Mutational analysis of a minibinder designed against UPF0102 protein BM449_10770

The target is UPF0102 protein BM449_10770 from Cyanophyceae.

Target sequence: MGALTPQQSKNRRRIPGQWAEQRALRLLRSRGWQLLARRWPCRWGELDLVVAKPGRLLLVEVKGRRRCGADGWGVAALGPRKRARLARAWACWLAAHPQRDTETLEVVFALVPLPPARGAVRWLRLDQWS

Starting binder sequence: QLKKKNAKKLLKELKKLLKKDPKKTAKLLLQAIYFMGKDGEDEDDEDFSEKYYKNFSEEDYKNFFKFYAKNEDLIDDLINQGFTAKDLIKLINQ

The predicted pose of the binder on its target:
Amino acid sequence: MGALTPQQSKNRRRIPGQWAEQRALRLLRSRGWQLLARRWPCRWGELDLVVAKPGRLLLVEVKGRRRCGADGWGVAALGPRKRARLARAWACWLAAHPQRDTETLEVVFALVPLPPARGAVRWLRLDQWS
Amino acid sequence: QLKKKNAKKLLKELKKLLKKDPKKTAKLLLQAIYFMGKDGEDEDDEDFSEKYYKNFSEEDYKNFFKFYAKNEDLIDDLINQGFTAKDLIKLINQ
């Protein structure tokens, strides 16, 4: 009966989210999106995924859900503080990649069912990031 | 199916992982391939799902993510290189 190390315990808390990110990324790549950044850190937090097509940038925030039908609006709780944090993190990313400032940015949430939940990833657009 | 150079390294790591508990490890790898590769929303996948997730208990959930946490780089690399359930079954039967 072995106890988990502190690092193993920390990984358990993050791992379903990392699974969800990998699934979302695989689907994005299958639809022609190129990965530019994953879990990109700055002082305002982390951006989950930044992907691109010609002339288009997609900032994707990923949330894994165990119950697909239990909380279909969980992303709708993205409040002003979280949006401000994401906007500042995006500004940091763009400052590091200035050649990208002329491309159209779209911001989406990916709601990813975790095993054994069935269903598609839901893609929810956020309109307030112009 | 796999690229020759990177595939040899990955297959060696995979064979090492399978040695300890081949049956349990194979089940967990099949689940990882299935859930990561699942893309259809409307498709009837009940026949494909019976072996991998229909009786997916809370213990199965914990075991799956415990296994993924220990092996995430290997699993992600295998899937990204196109490793399939058929590839795994072929390997186990050698």
């Amino acid at each position: 009966m072995g106890a988990l190390t502190p690092q193993q315990s920390k990984n358990r808390r993050r791992i379903p989210g990392q699974w969800a990110e990998q699934r979302a990324l695989r689907l994005l790549r299958s639809r022609g999106w190129q990965l530019l950044a994953r879990r990109w850190p700055c002082r305002w937090g982390e951006l989950d995924l930044v992907v691109a097509k010609p002339g288009r940038l997609l900032l994707v925030e990923v949330k894994g859900r165990r119950r697909c039908g239990a909380d279909g609006w969980g992303v709708a709780a993205l409040g002003p503080r979280k949006r401000a944090r994401l906007a500042r993190a995006w500004a940091c990313w763009l400052a590091a990649h200035p050649q990208r400032d002329t491309e159209t940015l779209e911001v989406v949430f990916a709601l990813v069912p975790l095993p054994p939940a069935r269903g598609a990833v839901r893609w929810l657009r956020l309109d307030q990031w112009s | 199916q796999l690229k020759k150079k990177n595939a040899k390294k990955l297959l060696k790591e995979l064979k090492k992982l399978l040695k300890k508990d081949p049956k349990k490890t194979a089940k967990l790898l099949l689940q990882a391939i299935y859930f990561m590769g699942k893309d259809g929303e409307d498709e009837d996948d009940e026949d494909f799902s019976e072996k991998y997730y229909k009786n997916f208990s809370e213990e199965d959930y914990k075991n799956f993510f415990k296994f993924y946490a220990k092996n995430e780089d290997l699993i992600d690399d295998l899937i990204n290189q196109g490793f399939t359930a058929k590839d795994l079954i072929k390997l186990i039967n050698q």

All structures and effects on binding described here come from computation, not from measurement.

The first mutant, Met36→Leu + Ala69→Gly, is predicted to weaken binding sharply relative to the starting design, which remains the parent (the best design so far). In the parent, Met36 on binder helix 2 packs against target Trp19, Gln22 and Arg23, and Ala69 on helix 4 meets target Ile15. The mutant cannot be placed reliably on the target. Branched leucine may fit less well than flexible methionine, while glycine removes a methyl group and tends to destabilize helices.

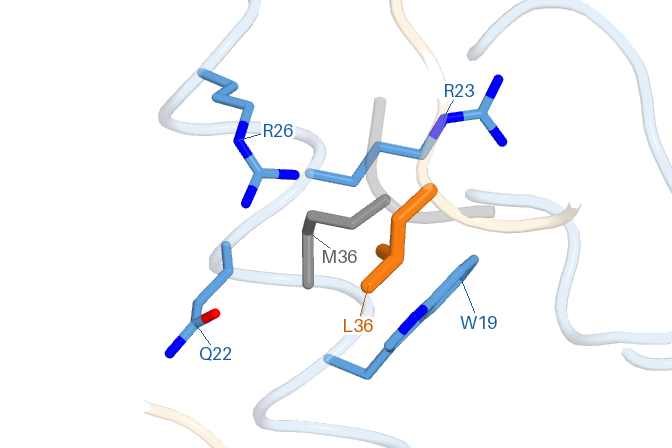
Met36→Leu beside target Trp19, Gln22, Arg23 and Arg26, with the old side chain in gray, the new one in orange and target residues in blue. Dashes in these pictures mark polar contacts in a single prediction; the text follows the consensus of the predictions, so the two can differ.

With Tyr61→Asn + Phe65→Leu, predicted affinity falls steeply. Both rings project from helix 4 of the parent, Tyr61 against target Arg66 and Phe65 against target Pro16, Trp19 and Pro115. No dependable bound structure emerges for the mutant. Aromatic faces pair well with proline rings and arginine side chains, so shrinking both probably removes too much packing surface.

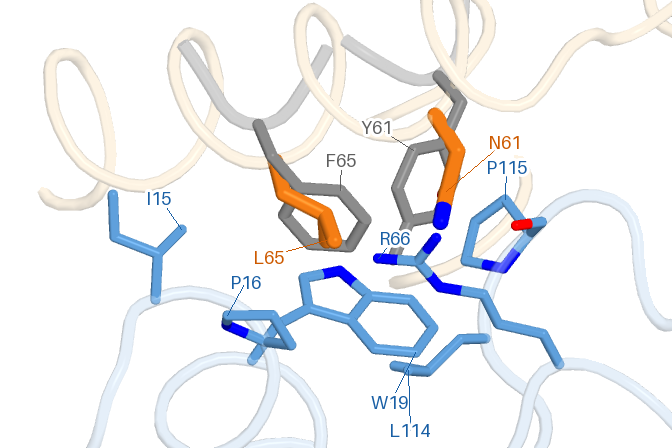
Tyr61→Asn + Phe65→Leu with target Pro16, Trp19, Arg66 and Pro115.

Asp39→Glu + Glu41→Ile is predicted to diminish binding greatly. These positions lie in the binder loop after helix 2, where Asp39 rests on target Leu27 and Glu41 has no persistent partner. The mutant's binding mode is uncertain. A longer acid and a β-branched hydrophobic residue could disturb the loop, but the contacts offer no clear explanation.

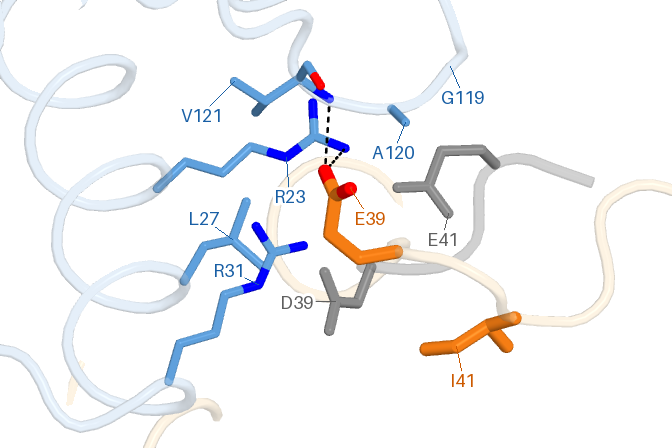
Asp39→Glu + Glu41→Ile near target Arg23, Leu27, Arg31 and Ala120.

For Asp76→Asn + Asn80→Asp, predicted binding is stronger, and this mutant becomes the parent. The mutations move a negative charge one turn along helix 4. Asn76 packs against target Gln22 as the aspartate did, whereas position 80 gives up a hydrogen bond to Gln22 and only grazes target Arg26. Binder Tyr68 also loses contact with target Ile15. These contacts do not account for the gain, and neither mutation can be credited alone.

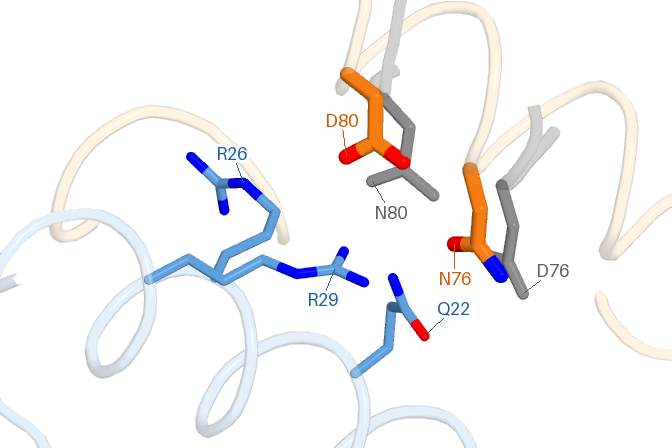
Asp76→Asn + Asn80→Asp with target Gln22, Arg26 and Arg29.

Predicted affinity falls sharply with Glu58→Leu + Asp80→Val. In the parent, Glu58 on helix 4 forms a salt bridge with target Arg66, and Asp80 lies near target Arg26. The mutant has no well-defined position on the target. Its hydrophobic side chains can neither pair with arginine's charge nor accept its hydrogen bonds, which plausibly contributes to the loss.

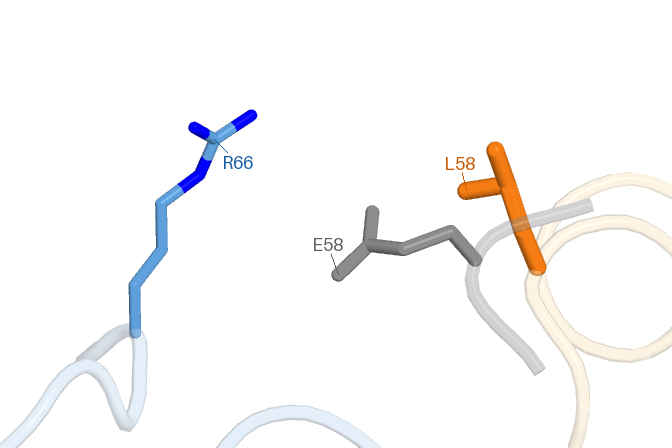
Glu58→Leu beside target Arg66.

Tyr61→Met + Glu72→Tyr is predicted to weaken binding greatly. On helix 4, Met61 still packs against target Arg66. Where Glu72 only brushed target Gln18, Tyr72 packs against Gln18 and Arg38 and hydrogen-bonds to Gln22 and Arg38. Binder Phe65 also reaches target Leu114, while binder Tyr34 loses a hydrogen bond to target Arg118. Methionine may be a poor substitute for the ring at 61; in any case, added contacts do not guarantee a better design.

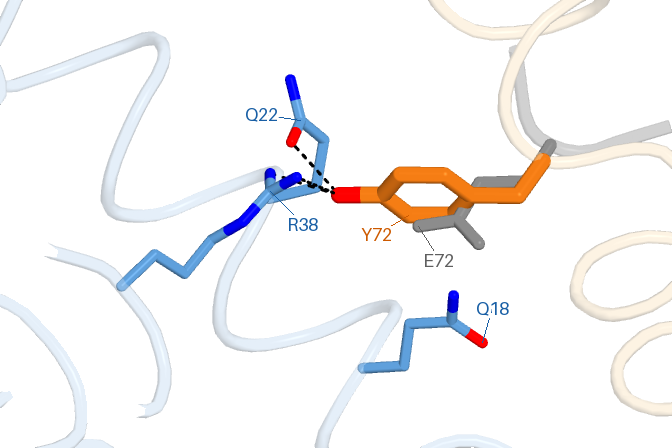
Glu72→Tyr with target Gln18, Gln22 and Arg38.

Asp42→Glu + Asp80→Asn leaves predicted binding essentially unchanged, and the parent is kept. Binder loop residue 42 trades a glancing contact with target Arg118 for equally faint ones with Gly119 and Ala120. Asn80 hydrogen-bonds to target Arg26, which the aspartate only grazed. Unless the mutations offset each other, a neutral amide serves about as well as an acid at 80.

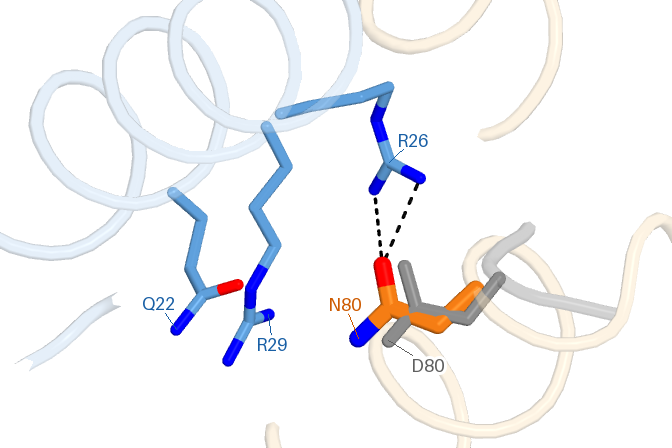
Asp80→Asn with target Gln22, Arg26 and Arg29.

Predicted binding is weaker for Glu58→Asn + Phe64→Trp. Asn58 replaces the salt bridge to target Arg66 with a hydrogen bond. Further along helix 4, Phe64 spans target Trp19 and Pro115, but the larger tryptophan retains only Trp19. Binder Met36 loses target Arg23, although Tyr34 gains a backbone hydrogen bond with target Arg118. Both the lost charge pairing and the altered ring fit may be costly.

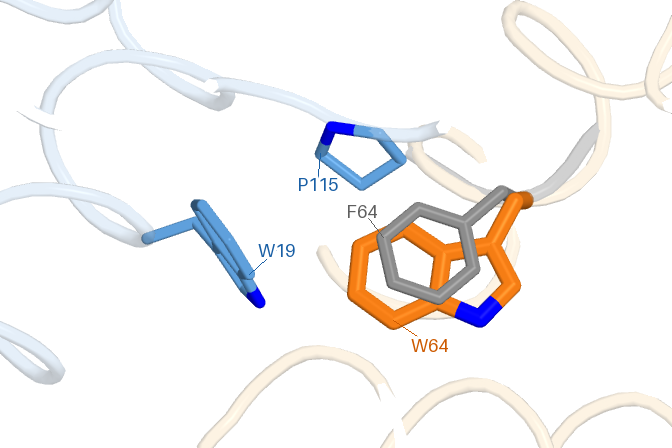
Phe64→Trp with target Trp19 and Pro115.

Phe35→Met + Glu58→Arg brings a large fall in predicted affinity. In the parent, Phe35 on helix 2 links the target's helical Trp19 to its loop residues Pro115, Pro116 and Arg118. The mutant's placement is too uncertain to assign contacts. Methionine lacks the flat face that probably suits this site, and arginine at 58 would be expected to repel target Arg66.

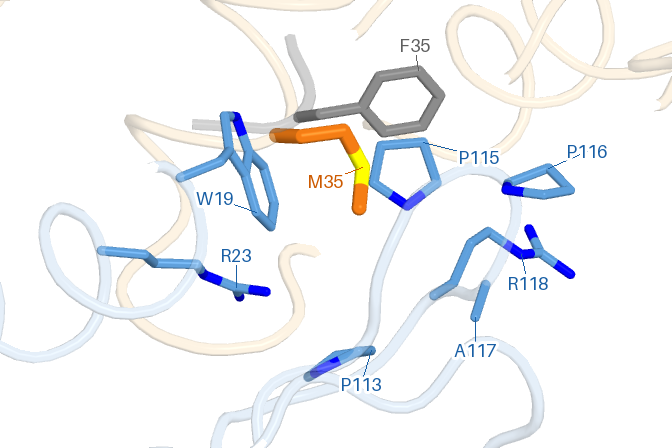
Phe35→Met with target Trp19, Pro115, Pro116 and Arg118.

Phe64→Leu + Tyr68→Phe is predicted to diminish binding. Leu64 keeps target Pro115 but loses Trp19. One helical turn away, Phe68 retains the tyrosine's contact with Trp19 and adds target Gln18 and Gln22. Binder Lys38, Phe65 and Glu72 also pick up target Arg118, Leu114 and Gln18, respectively. Since neither leucine nor tryptophan at 64 touches both Trp19 and Pro115, phenylalanine appears the best matched to that gap.

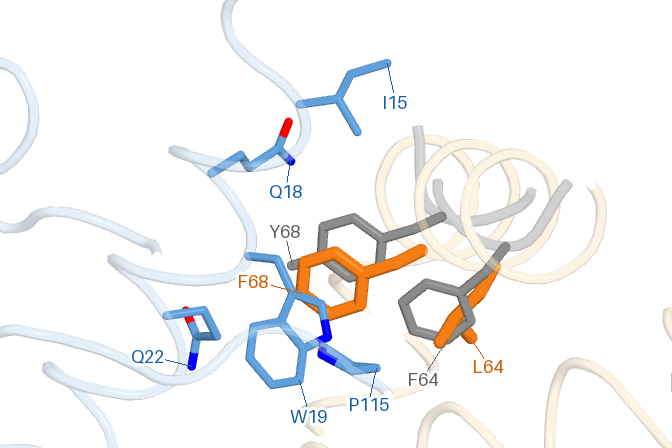
Phe64→Leu + Tyr68→Phe with target Gln18, Trp19, Gln22 and Pro115.

With Gly37→Phe + Phe56→His, predicted binding is much weaker. Both positions are in binder loops: Gly37 has no lasting target contact, while Phe56 lies against target Pro115 and Pro116. The modelling does not settle on a complex for the mutant. Histidine offers the prolines a smaller, more polar ring, and replacing glycine may strain the turn after helix 2.

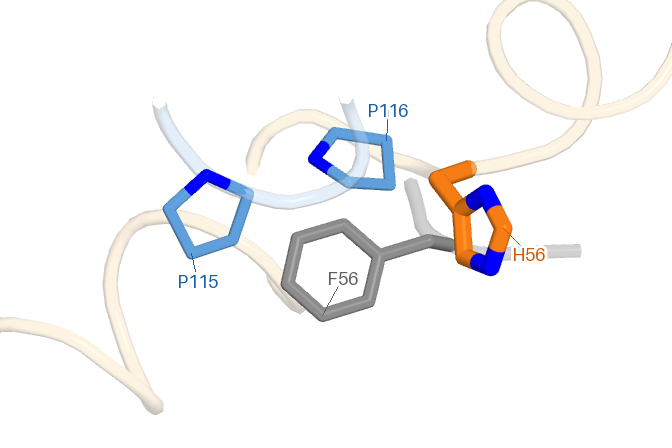
Phe56→His, superimposed on the parent's pose, with target Pro115 and Pro116.

Asp42→Trp + Tyr61→Phe is predicted to weaken binding severely. The parent's Asp42 lightly touches target Arg118, and its Tyr61 packs against target Arg66; the mutant has no trustworthy docked arrangement. A bulky indole may be ill suited to the acidic binder loop. The tyrosine hydroxyl could also matter, although position 61 has never been changed alone.

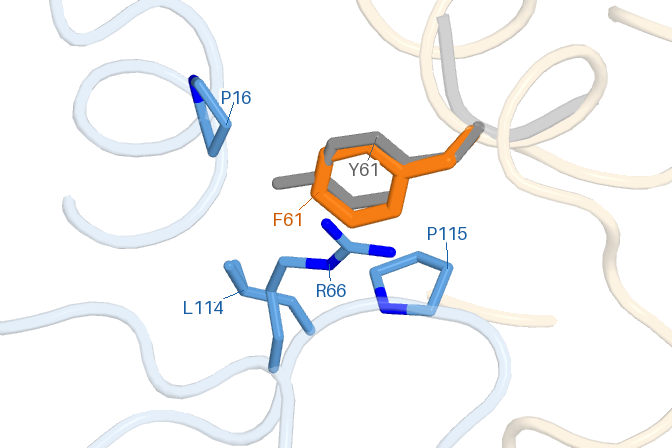
Tyr61→Phe with target Pro16, Arg66, Leu114 and Pro115.

Predicted affinity falls with Gly40→Glu + Phe65→Tyr. Binder loop residue 40 loses its marginal contact with target Arg23. Tyr65 preserves packing against target Ile15, Pro16, Trp19 and Pro115, adds Leu114 and hydrogen-bonds to the Pro115 backbone. Elsewhere, binder Glu72 gains a hydrogen bond to target Gln18, but Tyr34 disengages from target Arg118. The cost may lie in burying a hydroxyl or in restricting the loop by replacing glycine.

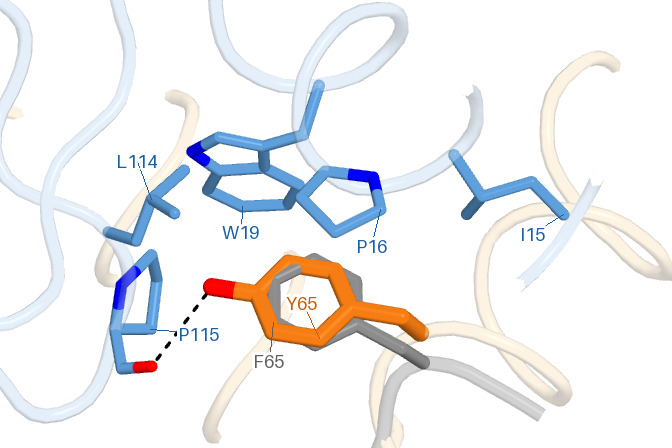
Phe65→Tyr with target Ile15, Pro16, Trp19, Leu114 and Pro115.

Tyr34→Leu + Tyr68→Trp is predicted to boost binding greatly, and this mutant becomes the parent. On helix 2, Tyr34 packed against and hydrogen-bonded to target Arg118, which Leu34 only skims; binder Tyr53 now packs against that arginine. On helix 4, Trp68 extends the tyrosine's contact with target Trp19 to Ile15 and Gln18. The broader indole plausibly covers this face of the target helix better, although the two mutations are not tested separately.

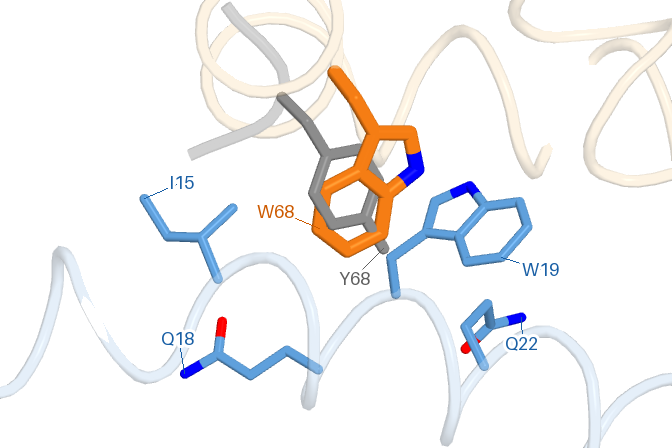
Tyr68→Trp with target Ile15, Gln18, Trp19 and Gln22.

For Phe35→Leu + Ser49→Asn, predicted binding is weaker. Leu35 keeps target Trp19 and Pro115 and gains a backbone hydrogen bond with Arg23, but no longer packs against Pro116 or Arg118. On helix 3, Asn49 packs against and hydrogen-bonds to target Arg118, which serine scarcely reached. The new polar contacts apparently fail to compensate for the ring, consistent with the earlier methionine mutant at 35.

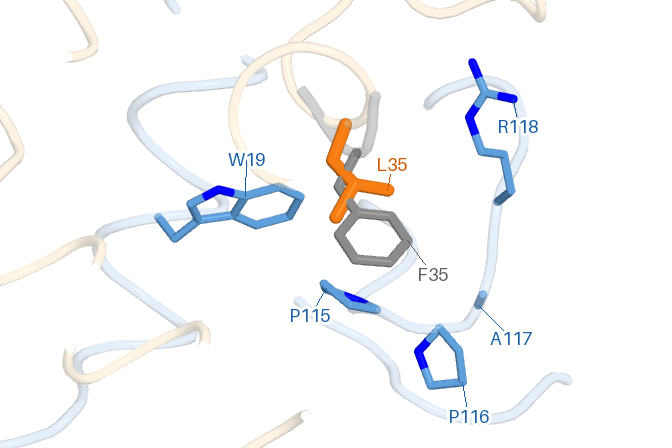
Phe35→Leu with target Trp19, Pro115, Pro116 and Arg118.

Gly40→Gln + Phe65→Leu lowers predicted affinity. Gly40 lies just within reach of target Ala120, whereas Gln40 makes no stable contact. Leu65 still meets Ile15, Pro16 and Trp19 on the target helix but loses Pro115 in the target loop. As at position 35, leucine seems too short to span the whole site, though loss of the loop glycine may contribute.

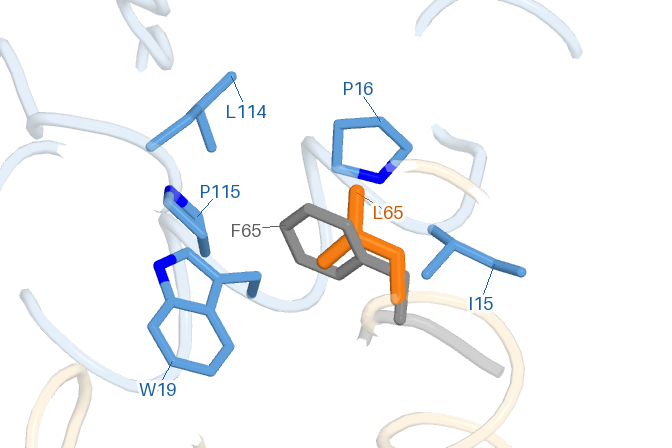
Phe65→Leu with target Ile15, Pro16, Trp19 and Pro115.

Predicted binding is far weaker with Met36→Ile + Asp42→Glu. Met36 packs against target Trp19, Gln22 and Arg23, while Ile36 only brushes Trp19 and Arg26. In this parent, Asp42 forms a salt bridge with target Arg118, which Glu42 does not maintain. The same mutation at 42 appeared tolerated before that bridge existed, so its effect may depend on context. Both mutants with branched residues at 36 fare poorly, suggesting a need for methionine's reach.

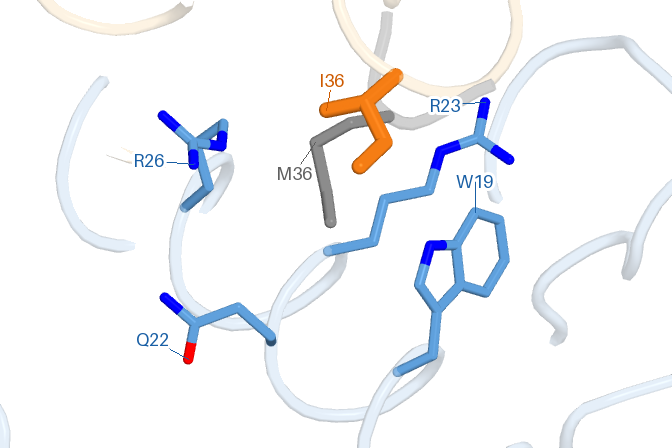
Met36→Ile with target Trp19, Gln22, Arg23 and Arg26.

Gly40→Arg + Phe56→Glu is predicted to diminish binding sharply. Arg40, like glycine, only grazes target Ala120. Glu56 retains target Pro116 but loses Pro115. Binder Tyr61 and Phe65 gain contact with target Leu114, and Phe35 gains a backbone hydrogen bond with target Arg23. As with histidine at 56, a polar side chain is probably a poor cover for the proline pair, and the loop again loses its glycine.

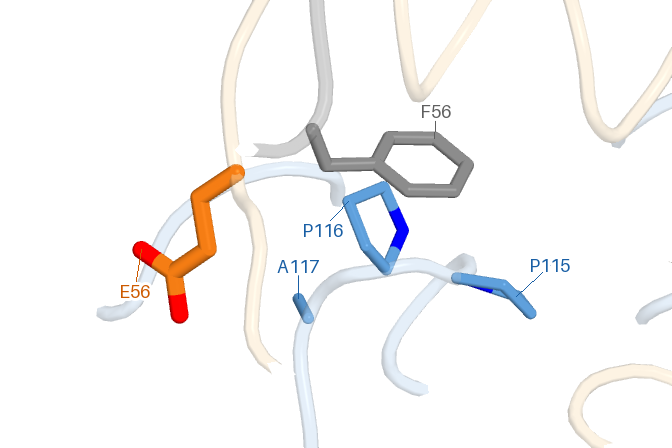
Phe56→Glu with target Pro115, Pro116 and Ala117.

The best design overall carries Tyr34→Leu + Tyr68→Trp + Asp76→Asn + Asn80→Asp. Its predicted binding is much stronger than that of the starting design, and its interface is modelled with confidence.

Final binder sequence: QLKKKNAKKLLKELKKLLKKDPKKTAKLLLQAILFMGKDGEDEDDEDFSEKYYKNFSEEDYKNFFKFWAKNEDLINDLIDQGFTAKDLIKLINQ

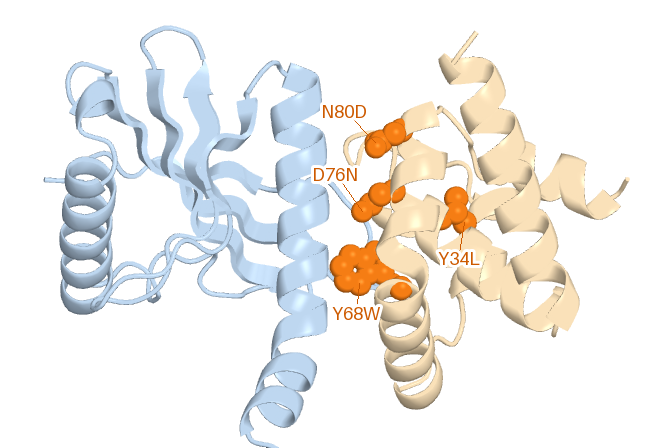
The final complex, with the target in pale blue, the binder in pale orange and side chains that differ from the start as orange spheres.

The predictions favor a binder that surrounds target Trp19 and the Pro115–Pro116 pair with aromatic rings. Binder Phe35, Phe64 and Phe65 each span Trp19 and Pro115, and Phe56 covers both prolines. Trp68, introduced together with Leu34, packs along target Ile15, Gln18 and Trp19. Flexible Met36 suits the surface formed by target Trp19, Gln22 and Arg23, while binder Ala69 and Asp39 rest on target Ile15 and Leu27, respectively.

Around this core, the target's arginines are matched by an acid with an adjacent packing residue: binder Glu58 and Tyr61 at Arg66, Asp42 and Tyr53 at Arg118, and Asp80 and Ile79 at Arg26, where Asn76 adds a hydrogen bond. Asparagine at 80 also appears tolerated in an earlier parent.

Because every mutant carries two mutations, preferences at single positions remain inferences. With that caveat, the predictions argue against replacing the core phenylalanines or Tyr61, branching at 36, removing the acid at 58 and substituting loop glycines 37 and 40. They favor preserving the packing between the target's helix and its proline-rich loop over adding hydrogen bonds at its expense.